# Designing a minibinder for a Bacteroides ECF sigma factor

The target is an RNA polymerase sigma-70 factor of the ECF subfamily, from Bacteroides.

Target sequence: MLPDDYYLVKQMQEHDSQLAFTHLYKKYGRAVYVLCYHYLYSAELAEDALQDIFFKIWDKRHTKDKNTPFRNFLFTIAKNHLLNILKSQHYHENVEDYVNHVIDDSSSDKEIKILKEKRLDDVQQAIRELSPQKRRVVEMKLYHNSTNQEVADKLAISVNTVKSLYTSALHDLRRILALLLFLI

Starting binder: MLEELLSLSPEEREEFIAEYREFAREFAEFFIEQSKRGLMSDEDARLFLFHFFSAPDVEEFFRRA

In silico complex, binder last:
């Protein structure tokens, strides 16, 4: 029988119990690691983040209000840590990878679906705001997985023109997506 | 930690996947609630949601490792 979070946190807060801290780590560490991995796309960075998050849990253990569930305390620390890392990494500068990931989403988790539908809506809106020719190139390459040659053949333009349009379109998408994220 | 997760038996992996999906859902709900209460900036909320839902499903984590 596993002790509940309330008991473990109380021991950690009132008695500085390292055993209670270790138990919380064993209970939540795997989930926190995978969460970090999903944000950071690196096993090494996820391991570092996991350790930093749990160090902060220990360091800030006396600041937790007794009425706050441990998960909320954990989530606050994890959120702040991950946001600081993401703000420093220029993640949205690689807009092509982001758009491909959103389009290729294979998640089966129904409870997260509403938030994923919003991300898809933002991507679709950004693509609709492209100029007609750029939009056509982007749709063929991202929705239909067309090669540059296939796009060139379909649109009756050179491969070099396709490459130029696509690069320019990705640059535009980065600006539009940044604006959409900012407005919501 | 990666090696520990990759060494899980099929039964342990299935149990972890179910637990993680619940954990991730609670994290997303917490984040939305923080934003609704004004406890984080709209910019930070949008950035966090942007990155949160770009992540592959947890089953893909085990296939890619």
């Amino acid at each position: 029988m596993l002790p509940d979070d309330y008991y473990l946190v109380k021991q950690m807060q009132e008695h500085d119990s390292q055993l209670a801290f270790t138990h919380l780590y064993k209970k939540y560490g795997r989930a926190v690691y995978v969460l970090c991995y999903h944000y950071l796309y690196s096993a090494e960075l996820a391991e570092d983040a996991l350790q930093d998050i749990f160090f902060k849990i220990w360091d800030k253990r006396h600041t937790k209000d007794k009425n706050t569930p441990f998960r909320n305390f954990l989530f606050t620390i994890a959120k702040n840590h991950l946001l600081n890392i993401l703000k420093s990494q220029h993640y949205h500068e690689n807009v092509e990878d982001y758009v491909n990931h959103v389009i290729d989403d294979s998640s089966s988790d129904k409870e997260i679906k509403i938030l994923k539908e919003k991300r898809l809506d933002d991507v679709q809106q950004a693509i609709r705001e492209l100029s007609p020719q750029k939009r056509r190139v982007v749709e063929m390459k991202l929705y239909h997985n067309s090669t540059n040659q296939e796009v060139a053949d379909k649109l009756a333009i050179s491969v070099n023109t396709v490459k130029s349009l696509y690069t320019s379109a990705l640059h535009d998408l980065r600006r539009i997506l940044a604006l959409l994220l900012f407005l919501i | 930690m990666l090696e520990e997760l990759l060494s899980l038996s099929p039964e342990e992996r299935e149990e972890f996947i179910a637990e993680y999906r619940e954990f991730a859902r609670e994290f997303a709900e917490f984040f939305i609630e923080q934003s609704k209460r004004g406890l984080m900036s709209d910019e930070d909320a949008r950035l966090f949601l942007f990155h949160f839902f770009s992540a592959p499903d947890v089953e893909e984590f085990f296939r890619r490792a």

All structures here are computed, and the effects on binding are predictions that no experiment has tested.

## Asp57→Gln

The first mutant carries Asp57→Gln and is level with the starting binder by the score. Asp57, in a binder loop, only grazes target His38, and glutamine finds no lasting partner. The negative charge seems to matter little here, and the starting binder remains the working design.

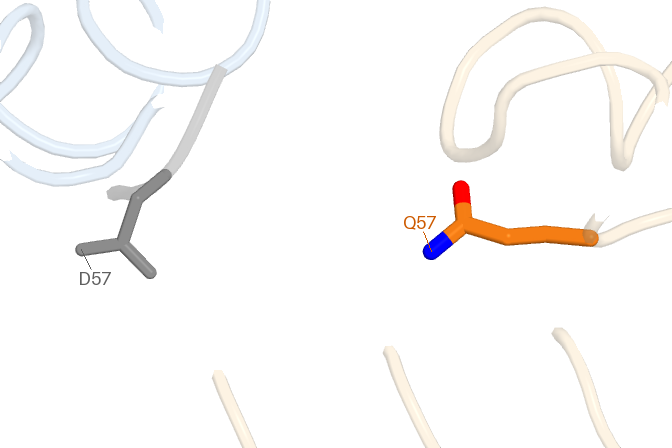
Asp57→Gln, with the old side chain gray and the new one orange; target residues, blue in the close-ups, are too distant to appear here. Here and below, any dashes link polar atoms that lie close in one sampled model; a bond that most other predictions lack is treated as absent in the text.

## Phe50→Glu

The calculation is indifferent to Phe50→Glu, in binder helix 3. The phenyl ring rests against target Tyr98, whereas glutamate, in a shifted pose, just brushes target Arg119. Binder Met1 loses some contacts while binder Ile17 reaches target Phe182, so losses and gains may offset each other. The swap is not kept.

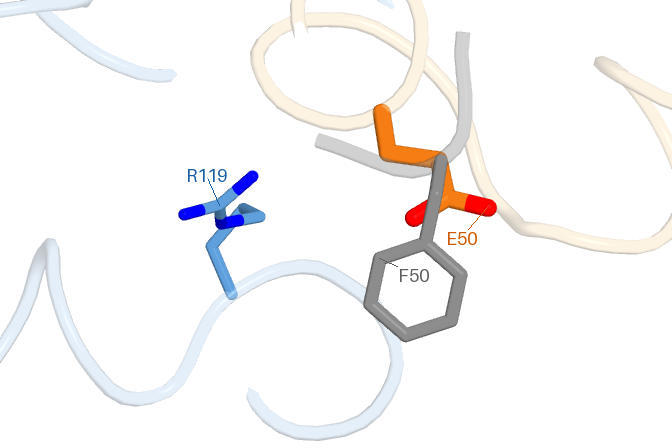
Phe50→Glu, shown with target Arg119.

## Phe27→Gln

Phe27→Gln, in binder helix 2, is strongly disfavored by the calculation and is dropped. Phe27 lies among target Leu35, Tyr39, Phe75 and Lys79. The mutant cannot be placed reliably on the target, so its contacts are unknown. A polar amide probably suits this largely nonpolar patch poorly, since burying it costs hydrogen bonds to water.

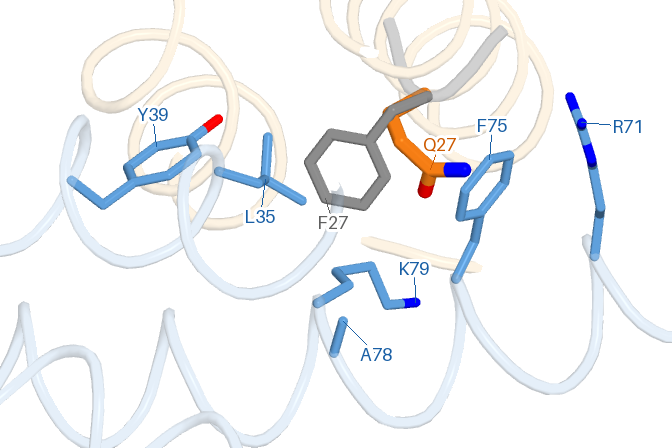
Phe27→Gln laid onto the working design's pose, with target Leu35, Tyr39, Phe75 and Lys79 among the residues drawn.

## Asp44→Tyr

With Asp44→Tyr, the score is essentially unchanged. In helix 3, Asp44 forms a salt bridge with target Lys87; tyrosine gives this up and leans on target Leu83. Nonpolar contact may compensate for the lost charge pair, and the working design retains aspartate.

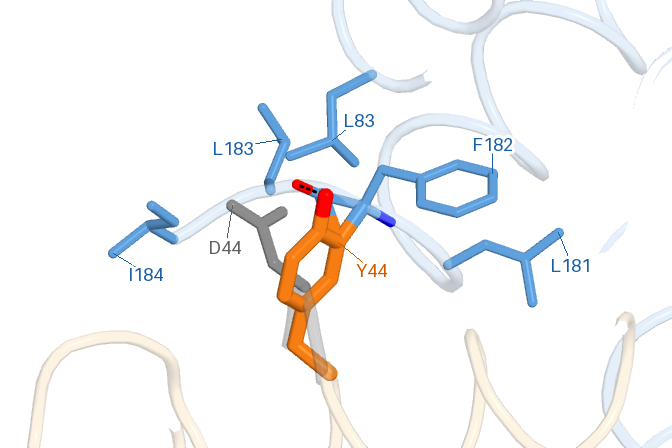
Asp44→Tyr beside target Leu83 and the stretch from Leu181 to Ile184.

## Phe27→Leu

The Phe27→Leu mutant is neither superior nor inferior by the score. Leucine preserves the contacts with target Leu35 and Phe75 but no longer reaches Tyr39 or Lys79. Set beside the glutamine result, this suggests that the position needs a hydrophobic side chain, though not necessarily a ring. The working design is unchanged.

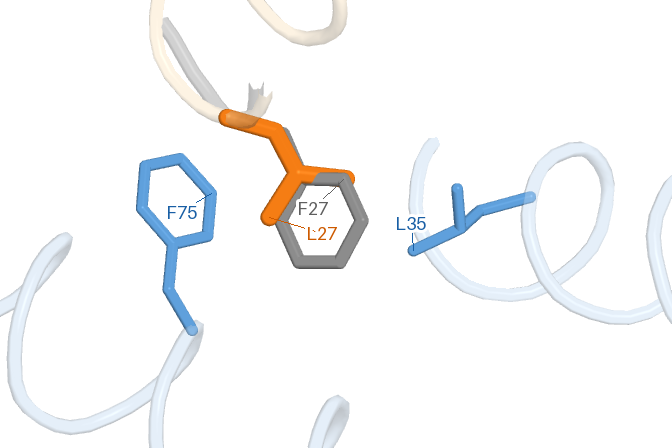
Phe27→Leu, shown with target Leu35 and Phe75.

## Tyr20→Trp

Tyr20→Trp, in helix 2, roughly ties with the working design and is not adopted. Tyrosine covers target Ala31, Val34, Leu35 and His38, and hydrogen-bonds to the histidine. Tryptophan holds the nonpolar partners but loses His38. The hydrogen bond therefore appears dispensable when a large ring still covers the patch.

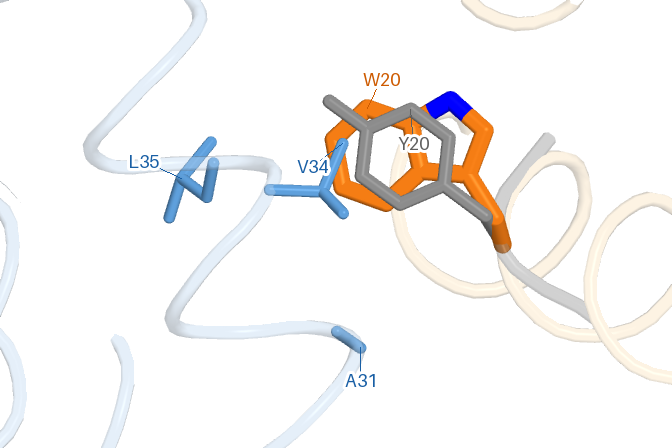
Tyr20→Trp next to target Ala31, Val34 and Leu35.

## Phe52→Leu

The calculation favors Phe52→Leu, in helix 3. Phe52 touches target Leu35 and Tyr39, yet leucine makes no persistent contact, and binder Ser54 also parts from target Tyr98. These losses do not explain the gain, although a smaller side chain may let the helix settle differently as the pose shifts. This mutant becomes the working design.

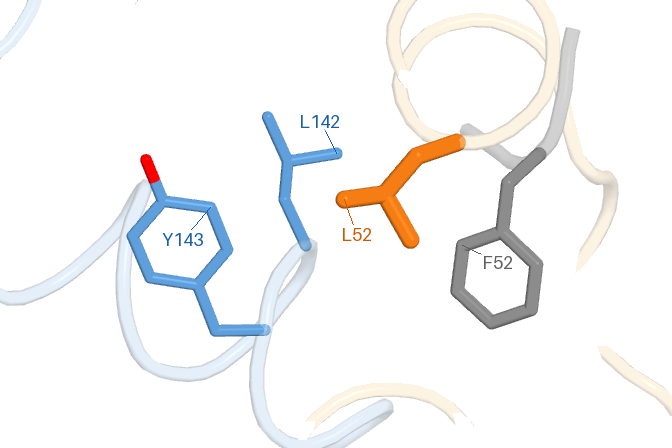
Phe52→Leu, shown with target Leu142 and Tyr143.

## Arg21→Met

Arg21→Met is inferior by the score to the new working design and is discarded. Neither side chain at this helix 2 position engages the target consistently, so the contacts offer no explanation. The pose does move, and removing a charge could affect the binder's own fold or its longer-range electrostatics.

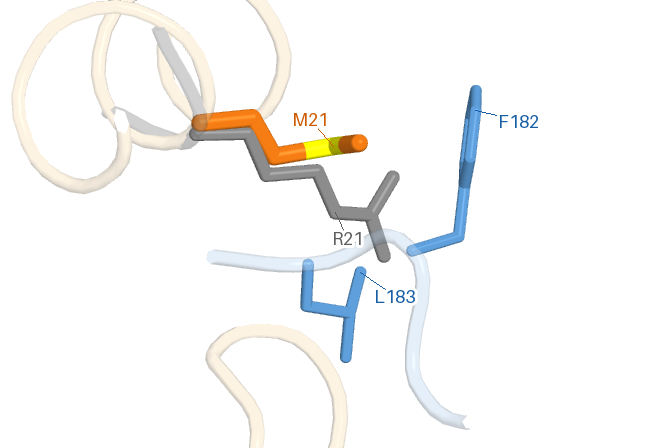
Arg21→Met, shown with target Phe182 and Leu183.

## Arg46→Tyr

Swapping Arg46→Tyr in helix 3 makes no appreciable difference to the score. Arginine has no regular partner in the working design, while tyrosine nestles among target Val95, Leu142, Leu170, Leu173 and Leu177. The altered pose also pairs binder Asp42 with target Arg174 in a salt bridge. A broader modeled interface need not mean stronger predicted binding, and arginine stays.

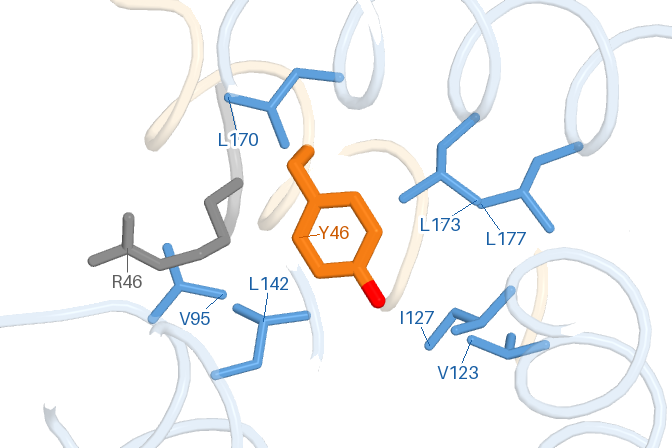
Arg46→Tyr amid target residues including Val95, Leu142, Leu170, Leu173 and Leu177.

## Tyr20→Asn

The Tyr20→Asn mutant is far inferior by the score and is set aside. Of tyrosine's target partners, the short, polar asparagine retains only Val34, giving up Ala31, Leu35 and His38. Tryptophan also loses His38 but pays no evident penalty, so the likelier cause is the loss of nonpolar coverage over Ala31 and Leu35.

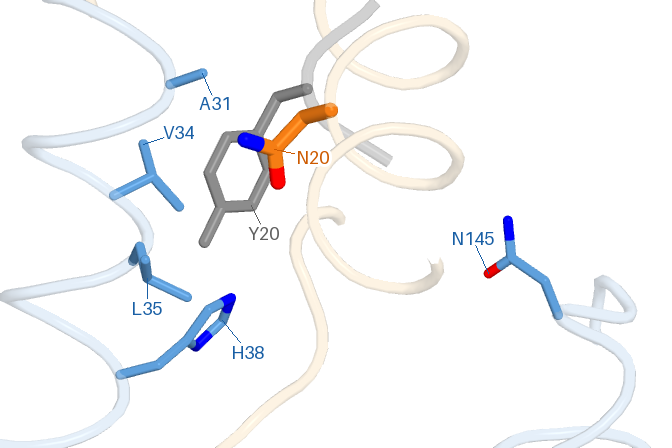
Tyr20→Asn with target Ala31, Val34, Leu35, His38 and Asn145.

## Phe16→Val

Phe16→Val, in helix 2, is disfavored by the calculation. The ring spans target Arg30, Ala31 and Val34, whereas valine reaches only Arg30, and binder Tyr20 loses its own contact with Ala31. Hydrophobic character without reach seems insufficient, and valine's β-branching is also less suited to a helix. Phe16 is retained.

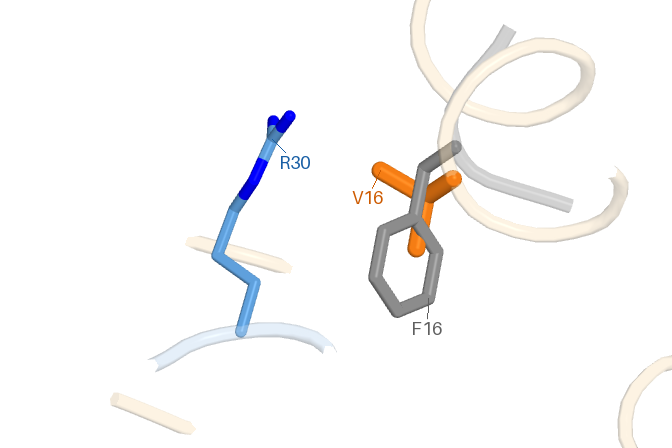
Phe16→Val beside target Arg30.

## Phe31→Val

By the score, Phe31→Val is superior to the working design. This helix 2 ring touches target Lys79 in the starting binder but has no stable contact in the working design, and valine has none either. The pose shifts and binder Pro56 leaves target His38, which does not account for the improvement. Val31 is carried forward alongside Leu52.

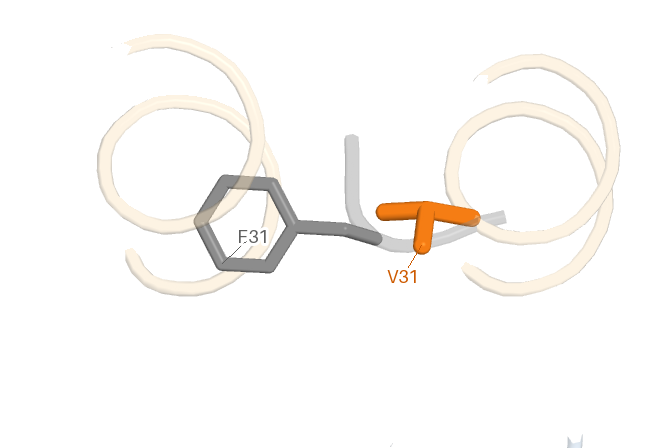
Phe31→Val, with no target residue near enough to be drawn.

## Arg64→Leu

Arg64→Leu, in helix 4, is neither favored nor disfavored. Arginine makes no sustained contact, while leucine meets target His144, and binder His51 gains a hydrogen bond to target Tyr91. These additions away from the central patch appear to contribute little overall, and the swap is left out.

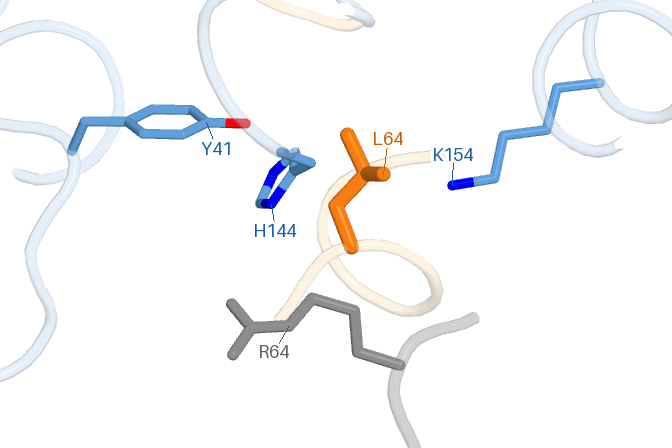
Arg64→Leu, shown with target Tyr41, His144 and Lys154.

## Phe27→Leu with Val31 and Leu52

Made in the working design that carries Val31 and Leu52, Phe27→Leu is favored by the calculation and is kept. As before, leucine holds target Leu35 and Phe75 and releases Tyr39 and Lys79. This time binder Leu47 also reaches target Leu83, and binder Leu52 gains a backbone hydrogen bond with target Tyr39. Some contacts disappear, including the hydrogen bond from binder Gln34 to target Lys79.

The same swap is neutral in the starting binder, so its value depends on its surroundings. The earlier trimming of large rings may allow a different fit, but these mutants do not separate the roles of Val31 and Leu52.

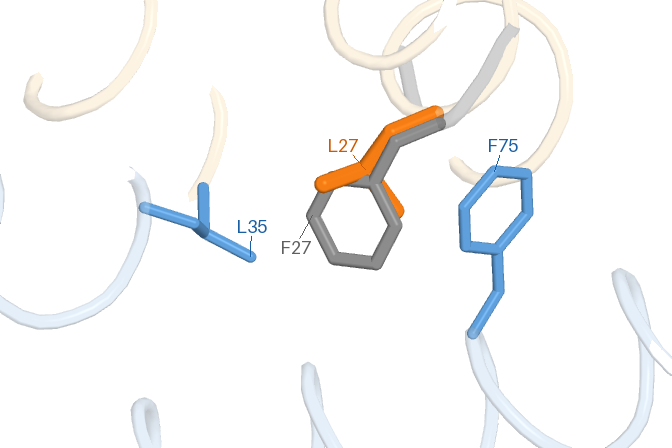
Phe27→Leu in the binder carrying Val31 and Leu52, with target Leu35 and Phe75.

## Asp42→Gln

Asp42→Gln leaves the score about where it is. Neither the acid nor the amide at this helix 3 position stays in touch with the target, which fits the lack of effect. The working design keeps aspartate.

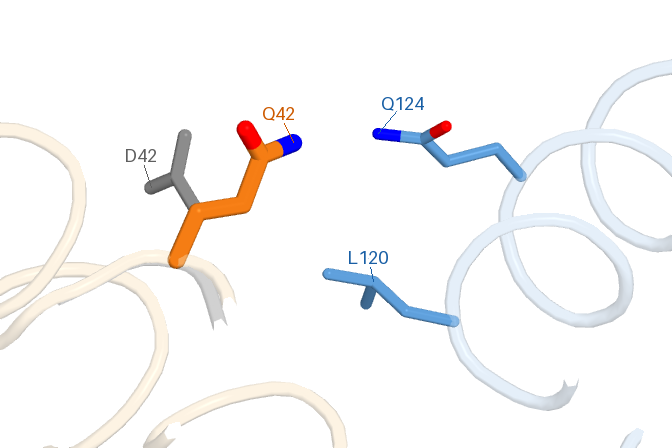
Asp42→Gln, shown with target Leu120 and Gln124.

## The design with Phe27→Leu, Phe31→Val and Phe52→Leu

The best design overall combines these three swaps. It is far superior to the starting binder by the score, and its interface is predicted with confidence.

Final binder: MLEELLSLSPEEREEFIAEYREFARELAEFVIEQSKRGLMSDEDARLFLFHLFSAPDVEEFFRRA

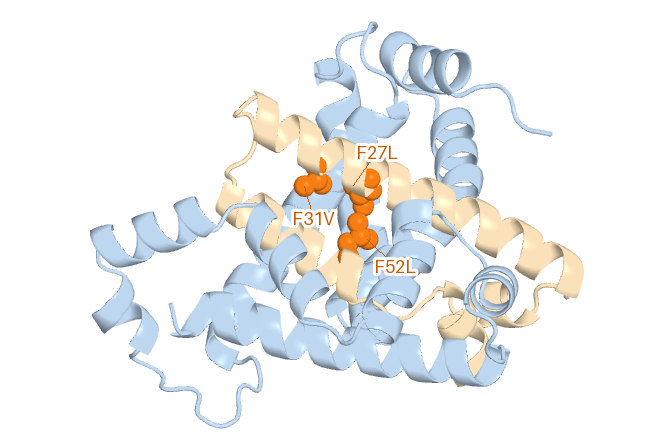
The final complex, with the target pale blue, the binder pale orange and the changed side chains Leu27, Val31 and Leu52 as orange spheres.

## What this target wants from a binder

The predictions favor a hydrophobic face on binder helix 2, laid across target Ala31, Val34, Leu35 and Phe75. Large rings suit binder positions 16 and 20: phenylalanine at 16, and tyrosine or tryptophan at 20. Position 27 calls for a nonpolar side chain, with leucine preferred once Val31 and Leu52 are present. At positions 31 and 52, those smaller residues are favored over phenylalanine, for reasons the contacts leave open.

Other modeled contacts surround this core, though no swap tests them. Binder Phe23 and Phe30 flank target Phe75, while binder Phe48 and His51 meet target Tyr39. Binder Met1, Leu2, Leu5 and Phe61 gather around target Tyr33, and binder Glu4 and Glu26 form salt bridges with target Arg30 and Arg71, respectively.

The calculation argues against polar amides at binder positions 20 and 27, a side chain as short as valine at 16, and methionine in place of Arg21. The swaps tried at 42, 44, 46, 50, 57 and 64 change little, even when they add contacts. Predicted binding is best served by keeping the central nonpolar patch covered and judging each side chain's size together with its neighbors.